# Nanobody designs against the Nevevirus VRR-NUC domain-containing protein

Target, the VRR-NUC domain-containing protein from Nevevirus: MNEAKFQNTVLKPRIKDTFPGCIVMKNDPNIIQGIPDLTVLYQDKYALLEVKKSRTAPHQPNQDYYIEEVQNMGGYARFVYPENIEEVLADMNLWFNK

Starting nanobody, numbered sequentially along the chain: QVQLVESGGGLVRTGGSLRLSCAASGSTSRFGSFKWYRQAPGLQREWIATIYQYGGAKYASSVEGRFTGSRENEETVYLYLNNLEPEDTAVYYCEVEQLASGELYWGQGTQVTVSS

Co-folded model of the target and the binder:
Amino acid sequence: MNEAKFQNTVLKPRIKDTFPGCIVMKNDPNIIQGIPDLTVLYQDKYALLEVKKSRTAPHQPNQDYYIEEVQNMGGYARFVYPENIEEVLADMNLWFNK
Amino acid sequence: QVQLVESGGGLVRTGGSLRLSCAASGSTSRFGSFKWYRQAPGLQREWIATIYQYGGAKYASSVEGRFTGSRENEETVYLYLNNLEPEDTAVYYCEVEQLASGELYWGQGTQVTVSS
Repeated sequence: MNEAKFQNTVLKPRIKDTFPGCIVMKNDPNIIQGIPDLTVLYQDKYALLEVKKSRTAPHQPNQDYYIEEVQNMGGYARFVYPENIEEVLADMNLWFNK
Repeated sequence: QVQLVESGGGLVRTGGSLRLSCAASGSTSRFGSFKWYRQAPGLQREWIATIYQYGGAKYASSVEGRFTGSRENEETVYLYLNNLEPEDTAVYYCEVEQLASGELYWGQGTQVTVSS
């Protein structure tokens, strides 16, 4: 499954189902190169997700940097792919209810 | 370079208890979820527990109710093994995700041996 198909047909629907009423925003890499693909707003917190088609898919410039920067700000940020989606959703639920 | 070290294994009798620990180091990035696996001789590696970044844990049905995972801090988790049976004899491994890269790291394993 390619990355766009995973994001649009699997990940986004699962996020909306898991976090009812959340806002999912697609971030523009042409403004900030390497910004994570998605911002999820839910309750009083946020999560940034970089979407990959697989765990071993190559990273683009600055993707690792922005994941780390968001984590250093005290926010939630992770790479997400088909192999870890269930783990990430469970972890995000703990994060949002923290 | 990330290093992951398991410890706390040993020889115990049936019904005994052990505490395993897993410590991660060597990263400029924070660590995400830790996972515990085990591998008995001649068998495939079996997932047994996940300890999430923000607390909480999930267990395989084979160990639920007997094993308890906890997270001391971002770098260290424990796995409490209770009511051990000979079938629990295995090398126990932990795995951690480095968050900035998404890379997974494994430790060398720690041997648990449960005698009759």

All structures and binding outcomes here are predicted from models of the complex, not measured.

## 1. Gly55Ser and Gly102Ser

Changing the binder's Gly55 in CDR2 and Gly102 in CDR3 to serine gives a design superior by the score, which becomes the current lead. Position 55 loses its faint contact with target Leu94, and binder Ala100 no longer packs against target Glu68. Position 102, previously just brushing target Phe79, now also grazes Arg55, His59 and Tyr81. These light contacts do not clearly explain the gain.

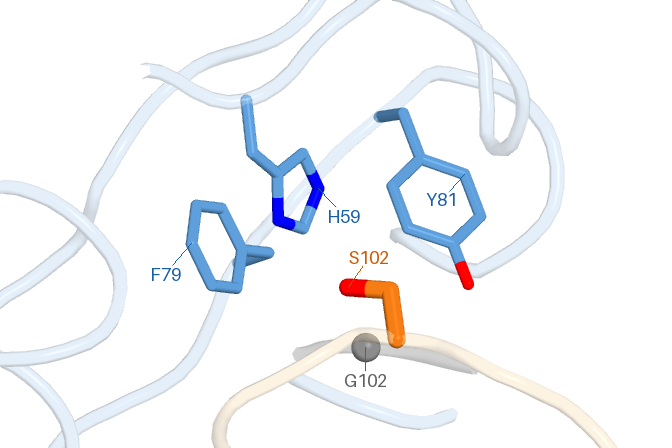
Gly102Ser beside target His59, Phe79 and Tyr81, with the old side chain gray, the new one orange and target residues blue. Only one of the repeated predictions is pictured each time, with dashes for its possible hydrogen bonds; the description keeps to bonds found in a majority of the models.

## 2. Tyr52Ala, Tyr54Phe and Gly56Gln

With Tyr52Ala, Tyr54Phe and Gly56Gln in CDR2, the design is far inferior by the score. In the current lead, Tyr52 lies against target Glu87, Ala90, Asp91 and Leu94, Tyr54 against Tyr76, Leu94, Trp95 and Lys98, and Gly56 just reaches Leu94. The variant cannot be placed reliably. Removing the broad ring at 52 is a plausible cause, though untested alone.

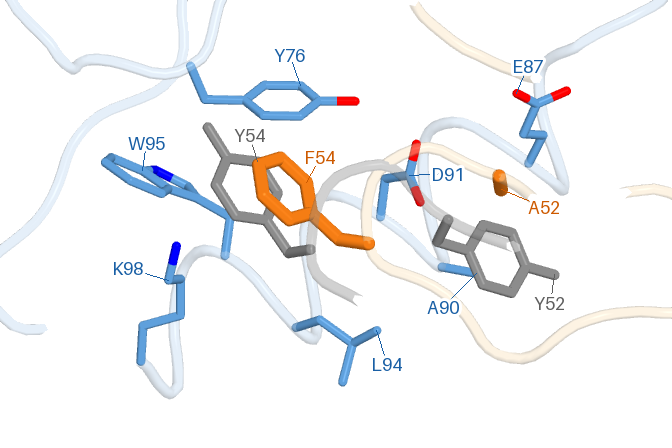
Tyr52Ala and Tyr54Phe near target Tyr76, Glu87, Asp91, Leu94 and Trp95.

## 3. Ser29Thr, Tyr54Phe and Leu99Ala

Ser29Thr in CDR1, Tyr54Phe and Leu99Ala in CDR3 together prove inferior by the score. Ser29 only skims target Glu68, whereas Leu99 rests on target Gln71 and Arg78. Alanine removes most of that side chain, and phenylalanine drops the hydroxyl at 54. With no dependable model of this complex, their effects cannot be separated.

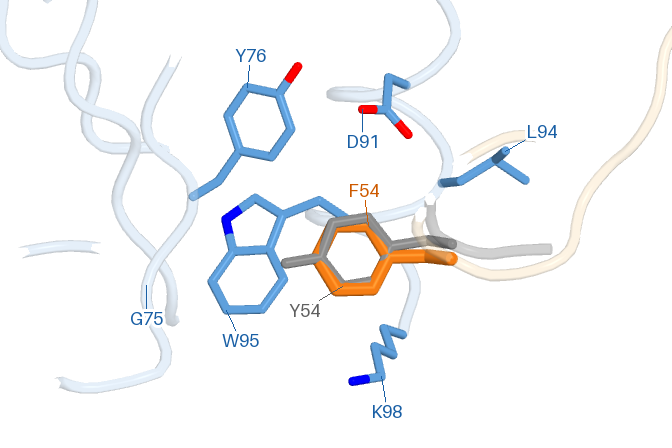
Tyr54Phe among target Tyr76, Asp91, Leu94, Trp95 and Lys98.

## 4. Thr28Gly and Gln53Ala

By the score, pairing Thr28Gly in CDR1 with Gln53Ala in CDR2 is far inferior, and the binding position becomes uncertain. Thr28 has only marginal contact with target Glu68. Gln53 hydrogen-bonds to target Gln71 and, through its backbone, to Asp91. Losing its amide seems the likelier problem, although glycine could also loosen CDR1.

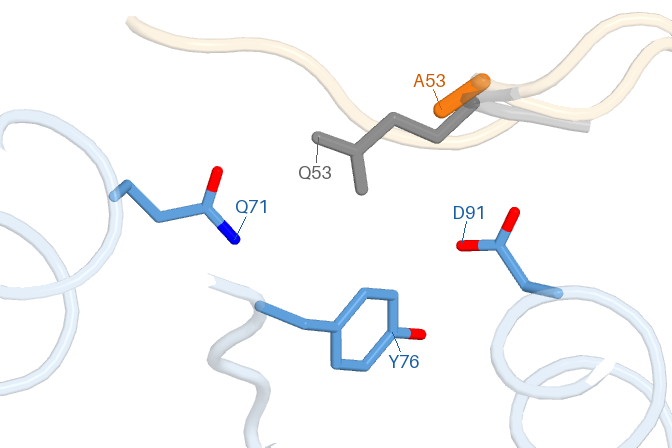
Gln53Ala laid onto the earlier design's pose, with target Gln71, Tyr76 and Asp91.

## 5. Tyr54Ala

Tyr54Ala alone is about level by the score, so the current lead stays. Alanine gives up the packing on target Tyr76 and Lys98, but still meets Leu94 and Trp95 and keeps the backbone hydrogen bond to Asp91. The ring appears dispensable, with the useful contacts lying close to the main chain.

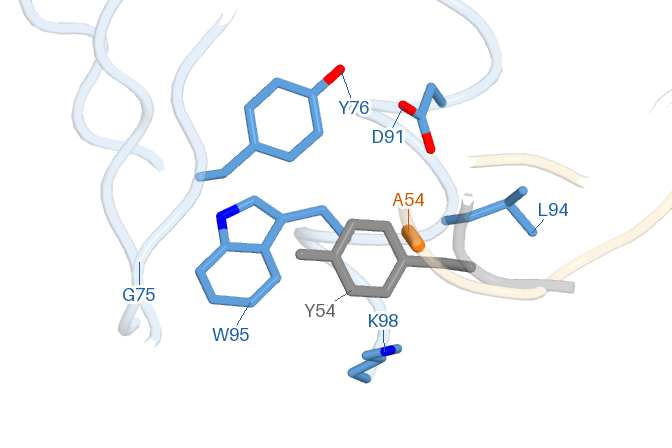
Tyr54Ala with target Tyr76, Asp91, Leu94, Trp95 and Lys98.

## 6. Ser33Thr, Tyr54Ala and Ser55Gly

Combining Ser33Thr in CDR1 with Tyr54Ala and Ser55Gly is superior by the score, and all three carry forward. Thr33 keeps serine's hydrogen bond and packing with target Glu87 and adds a bond to Arg78. Ala54 gains a backbone bond to target Lys98, while Gly55 brushes Leu94.

Nearby, binder Gln53 now bonds to target Arg78 and the Ala77 backbone. Binder Arg30 loses its bond to the target's Gln71 backbone, and Leu99 leaves Arg78. Since Tyr54Ala alone was neutral, the gain probably needs at least one other change, perhaps through the richer polar network.

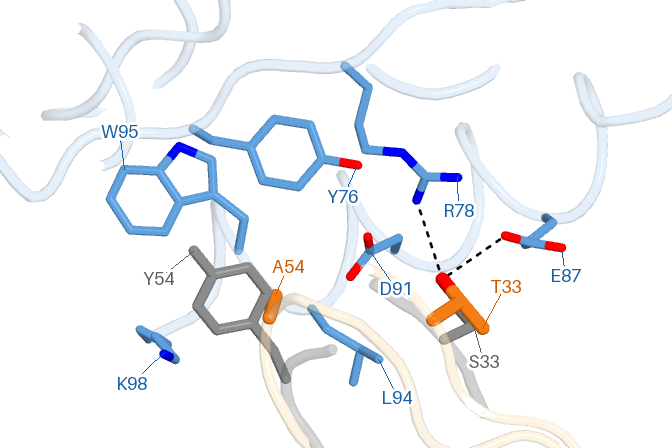
Ser33Thr and Tyr54Ala with target Arg78, Glu87, Asp91, Leu94, Trp95 and Lys98.

## 7. Gln53Ala, Leu99Ala and Ser102Gly

The design carrying Gln53Ala, Leu99Ala and Ser102Gly is far inferior by the score. In the current lead, Gln53 bonds to target Gln71, Ala77, Arg78 and Asp91, Leu99 packs against Ile67 and Gln71, and the Ser102 backbone bonds to Arg55. Trimming both side chains around target Gln71 may explain why no convincing arrangement emerges.

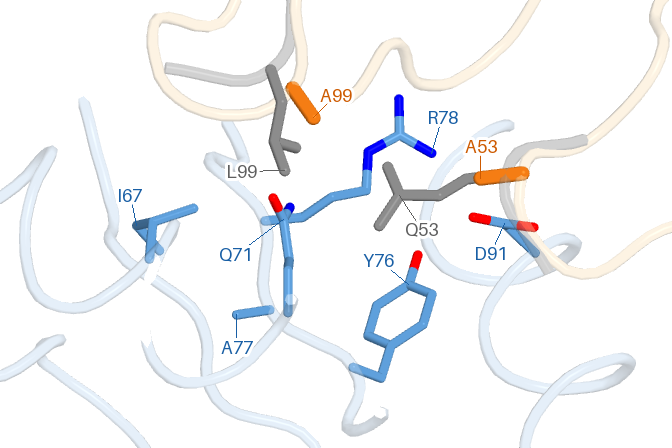
Gln53Ala and Leu99Ala near target Ile67, Gln71, Ala77, Arg78 and Asp91.

## 8. Tyr52Phe, Gly56Gln and Leu104Ile

Tyr52Phe and Gly56Gln, joined by Leu104Ile in CDR3, leave the design far inferior by the score. Phe52 still covers target Ala90, Asp91 and Leu94 but loses Glu87. Gln56 packs against Leu94, and Ile104 meets target Arg55 as leucine did.

Binder Leu99 regains target Arg78, but Gln53 loses its contacts with Ala77 and Arg78. The tyrosine hydroxyl may suit this acidic surface, though the other changes could share the blame.

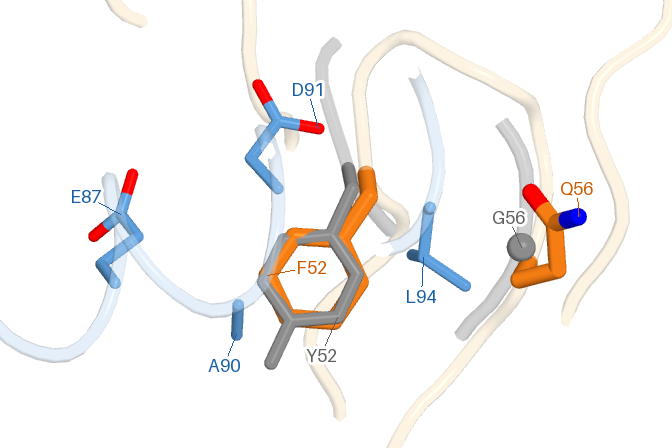
Tyr52Phe and Gly56Gln beside target Glu87, Ala90, Asp91 and Leu94.

## 9. Ala54Ile, Gly55Asp and Ala100Phe

Introducing Ala54Ile, Gly55Asp and, in CDR3, Ala100Phe produces a design far inferior by the score, with no trustworthy placement. Both alanines sit close to the target: the backbone of 54 bonds to Asp91 and Lys98, and that of 100 to His59, with packing on Asp64 and Glu68. Branching or bulk could disturb these approaches, and Asp55 may put a charge near target Leu94.

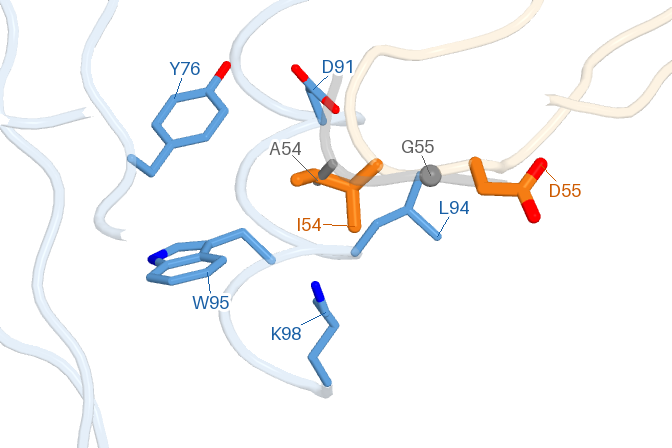
Ala54Ile and Gly55Asp near target Asp91, Leu94, Trp95 and Lys98.

## 10. Ser29His, Gly32Ser and Gly55Ser

Ser29His and Gly32Ser in CDR1, together with Gly55Ser, are superior by the score and form the new current lead. His29 gives up a hydrogen bond to target Glu68 and finds no stable partner. Ser32 packs against target Arg78, where glycine had no lasting contact, and position 55 trades a light touch on Leu94 for one on Lys98.

Binder Leu99 also returns to Arg78, while Gln53 loses its bond to it. Fuller packing around this arginine may outweigh the lost bonds, but no change is isolated.

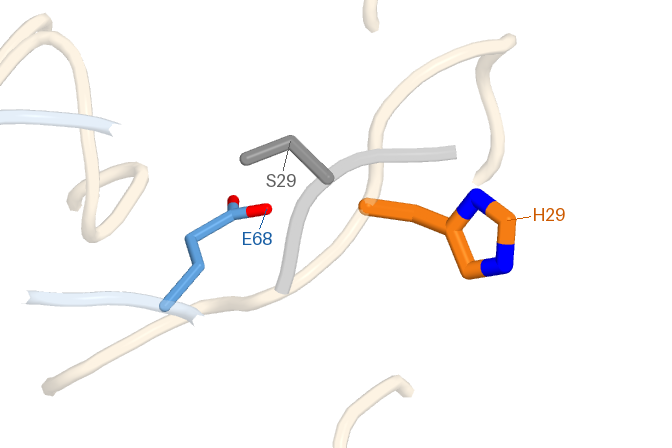
Ser29His with target Glu68.

## 11. Tyr52His

On its own, Tyr52His is far inferior by the score. Histidine keeps contact with target Glu87, Asp91 and Leu94 but misses Ala90, and binder Ser32 loses its packing on target Arg78. The smaller, more polar ring probably covers this helix less well. Alongside the alanine and phenylalanine designs, this suggests that both tyrosine's size and its hydroxyl are useful.

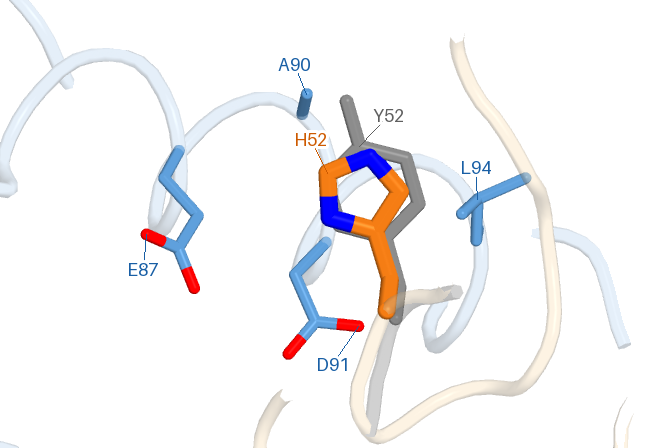
Tyr52His against target Glu87, Ala90, Asp91 and Leu94.

## 12. Ser32Arg, Ser55Thr and Ser102Asp

Making Ser32Arg, Ser55Thr and Ser102Asp at once is far inferior by the score, and leaves the complex poorly defined. Ser32 lies against target Arg78, so arginine could bring both crowding and like-charge repulsion. Ser55 only grazes target Lys98, and the Ser102 backbone bonds to target Arg55. Any attraction between Asp102 and that arginine fails to rescue the combination.

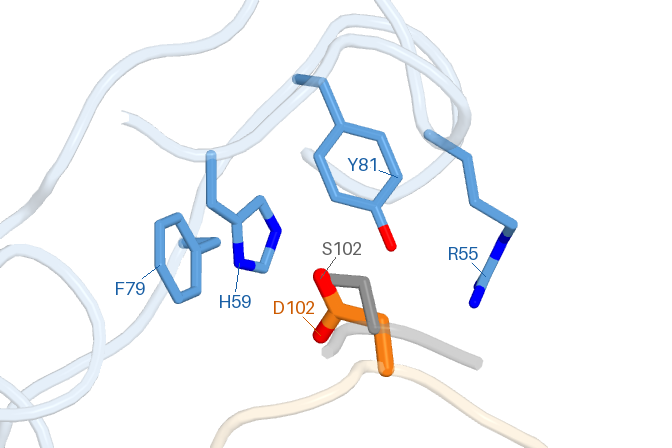
Ser102Asp near target Arg55, His59, Phe79 and Tyr81.

## 13. Leu99Ser

The single change Leu99Ser is inferior by the score. Leucine packs against target Ile67, Glu68, Gln71 and Arg78, while serine offers just a hydrogen bond to Gln71. Binder Ser32 also loses target Arg78, and Gln53 loses Gln71 and Tyr76. Leucine's nonpolar bulk apparently fills this space and supports neighbouring contacts in a way a small polar group cannot.

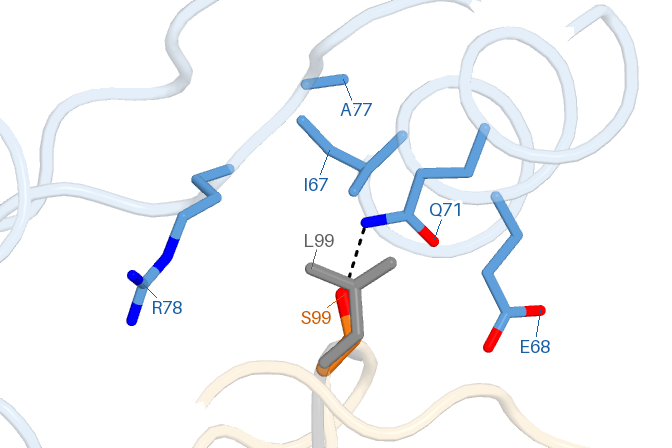
Leu99Ser among target Ile67, Glu68, Gln71, Ala77 and Arg78.

## 14. Gln53Arg, Leu99Asn and Leu104Tyr

With Gln53Arg, Leu99Asn and Leu104Tyr, the result is far inferior by the score. Arginine replaces a neutral amide with a positive charge beside target Arg78, asparagine makes the packing residue at 99 polar, and tyrosine enlarges the side chain against target Arg55. Any could contribute, and the model is too uncertain to show new contacts.

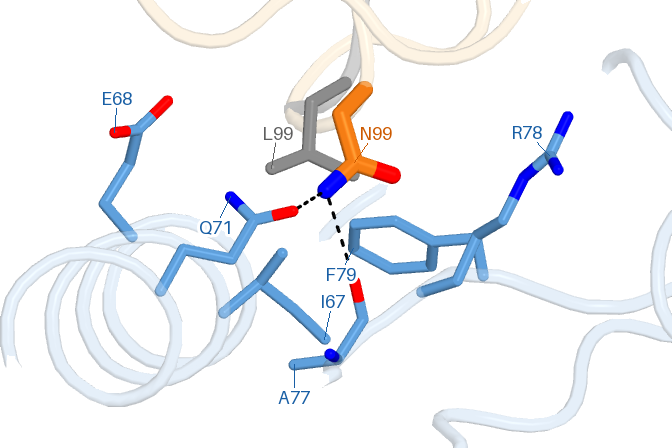
Leu99Asn near target Ile67, Gln71, Arg78 and Phe79.

## 15. Ala54Phe, Leu99Ala and Ser102Gly

By the score, Ala54Phe with Leu99Ala and Ser102Gly is far inferior. Phe54 packs on target Tyr76, Trp95 and Lys98, but loses Leu94 and the backbone bonds to Asp91 and Lys98. Ala99 only skims target Ile67, Gln71 and Phe79, and Gly102 no longer bonds to Arg55.

Binder Ser101 gains a backbone bond to target His59, but Arg30 loses Asn72, and Gln53 loses Gln71 and Tyr76. The interface seems to loosen across all three loops.

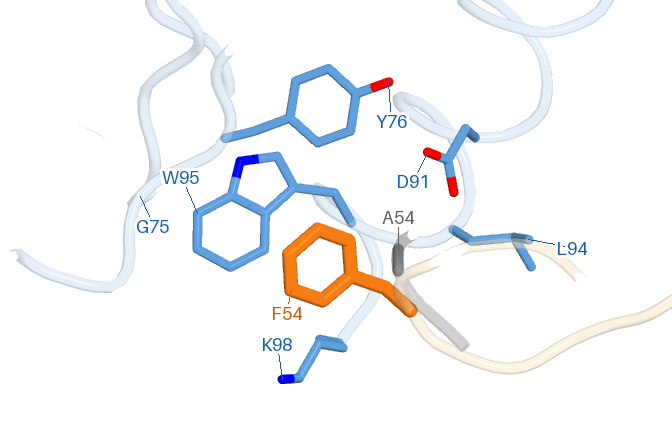
Ala54Phe with target Tyr76, Asp91, Leu94, Trp95 and Lys98.

## 16. Ser102Thr

Ser102Thr alone is superior by the score and becomes the current lead. Threonine retains serine's backbone bond to target Arg55, adds a hydrogen bond to that residue's backbone, and packs against Phe79. Its hydroxyl and extra methyl plausibly suit a site where a polar loop meets an aromatic ring.

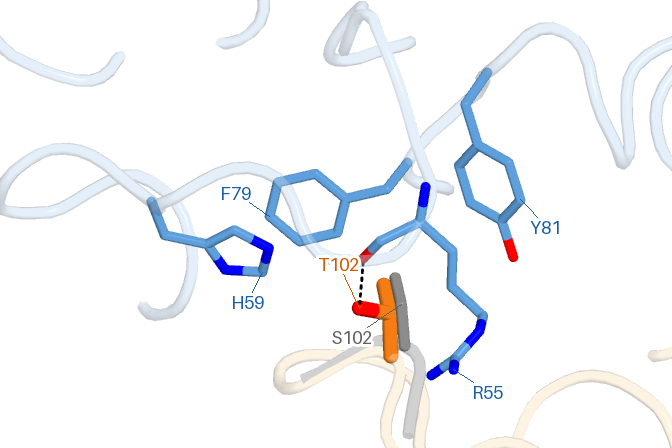
Ser102Thr beside target Arg55, His59, Phe79 and Tyr81.

## 17. Gln53Ala, Leu99Ser and Thr102Gly

Together, Gln53Ala, Leu99Ser and Thr102Gly are far inferior by the score, and no reliable binding mode is found. They remove the amide that bonds to target Gln71 and Ala77, the leucine against Ile67 and Arg78, and the threonine beside Arg55 and Phe79. Leu99Ser alone cost less on an earlier lead, so the other changes probably add to the loss.

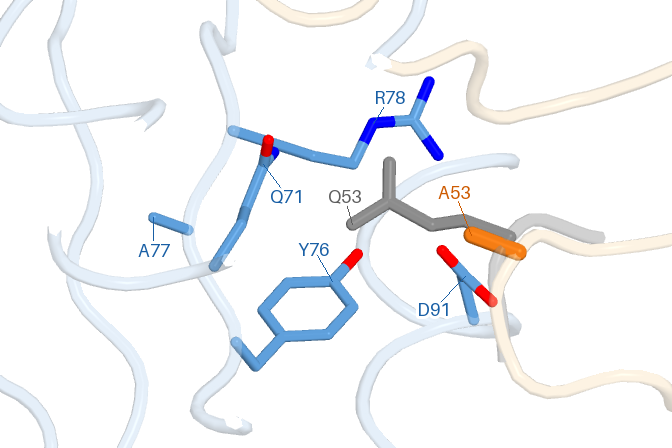
Gln53Ala near target Gln71, Tyr76, Ala77, Arg78 and Asp91.

## 18. Arg30Ala, Ser55Asn and Leu99Pro

Arg30Ala in CDR1, Ser55Asn and Leu99Pro yield a design far inferior by the score. Arg30 packs on target Gln71 and Asn72 and bonds to the latter, whereas alanine hardly reaches Gln71. Pro99 keeps target Gln71 and Arg78 but loses Ile67, and binder Gln53 stops packing on Arg78. Position 55 has no persistent contact either way, which points to the changes at 30 and 99.

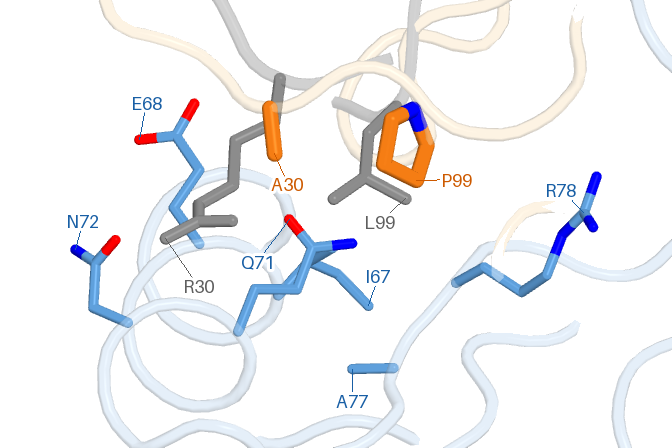
Arg30Ala and Leu99Pro with target Ile67, Gln71, Asn72 and Arg78.

## 19. Ser32Asp, Gln53Met and Leu104Trp

The combination of Ser32Asp, Gln53Met and Leu104Trp is far inferior by the score. Ser32 both bonds to and packs on target Arg78, and aspartate may fit poorly despite its complementary charge. Methionine lacks the hydrogen-bonding amide of Gln53, and tryptophan adds bulk beside target Arg55. Without a settled structure, these explanations remain tentative.

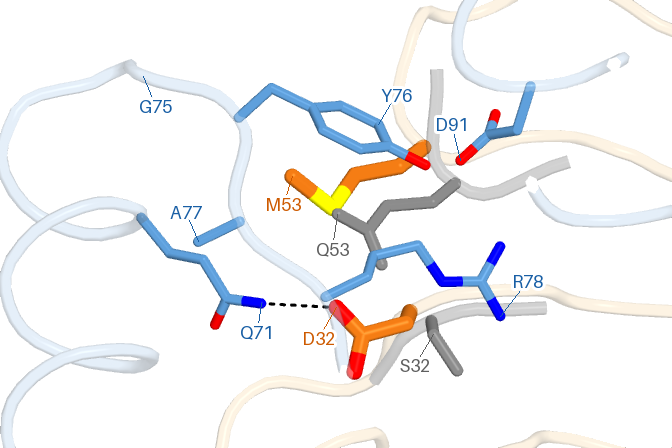
Ser32Asp and Gln53Met near target Gln71, Tyr76, Ala77, Arg78 and Asp91.

## The best design and what the target favors

Design 16 is the best overall, far superior to the start by the score, with a confidently predicted interface. It carries Ser29His, Gly32Ser, Ser33Thr, Tyr54Ala, Gly55Ser and Gly102Thr.

Final sequence: QVQLVESGGGLVRTGGSLRLSCAASGSTHRFSTFKWYRQAPGLQREWIATIYQASGAKYASSVEGRFTGSRENEETVYLYLNNLEPEDTAVYYCEVEQLASTELYWGQGTQVTVSS

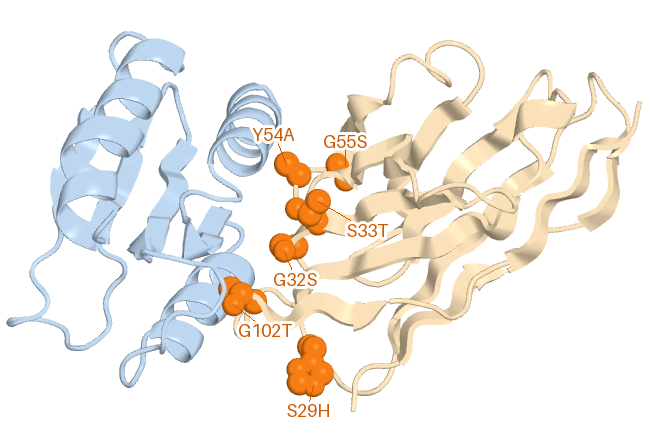
The whole final complex, with the target pale blue, the binder pale orange and side chains that differ from the start as orange spheres.

Single changes give the clearest guidance. The predictions favor tyrosine at binder position 52 across the target's Glu87 to Leu94 helix surface, leucine at 99 against Ile67, Gln71 and Arg78, and threonine at 102 between Arg55 and Phe79. Alanine suffices at 54, where backbone bonds to target Asp91 and Lys98 accompany packing on Leu94 and Trp95.

The modelled interface also relies on a polar network. Binder Gln53 links target Gln71, Ala77 and Asp91; every design replacing it is far inferior, though none does so alone. Small hydroxyl side chains at binder 32 and 33 engage target Arg78, with Thr33 also reaching Glu87. Binder Lys35 and Glu97 form salt bridges with target Glu87 and Arg78 respectively, and neither is varied. Binder Arg30 holds target Gln71 and Asn72, while Ala100 and Leu104 meet His59 and Arg55.

The predictions argue against histidine at 52 and a small polar residue at 99. With less certainty, since these changes come only in combinations, they also disfavor other replacements of Tyr52 or Leu99, loss of the Gln53 amide or Arg30 side chain, charge at 32, and added bulk at 100 or 104.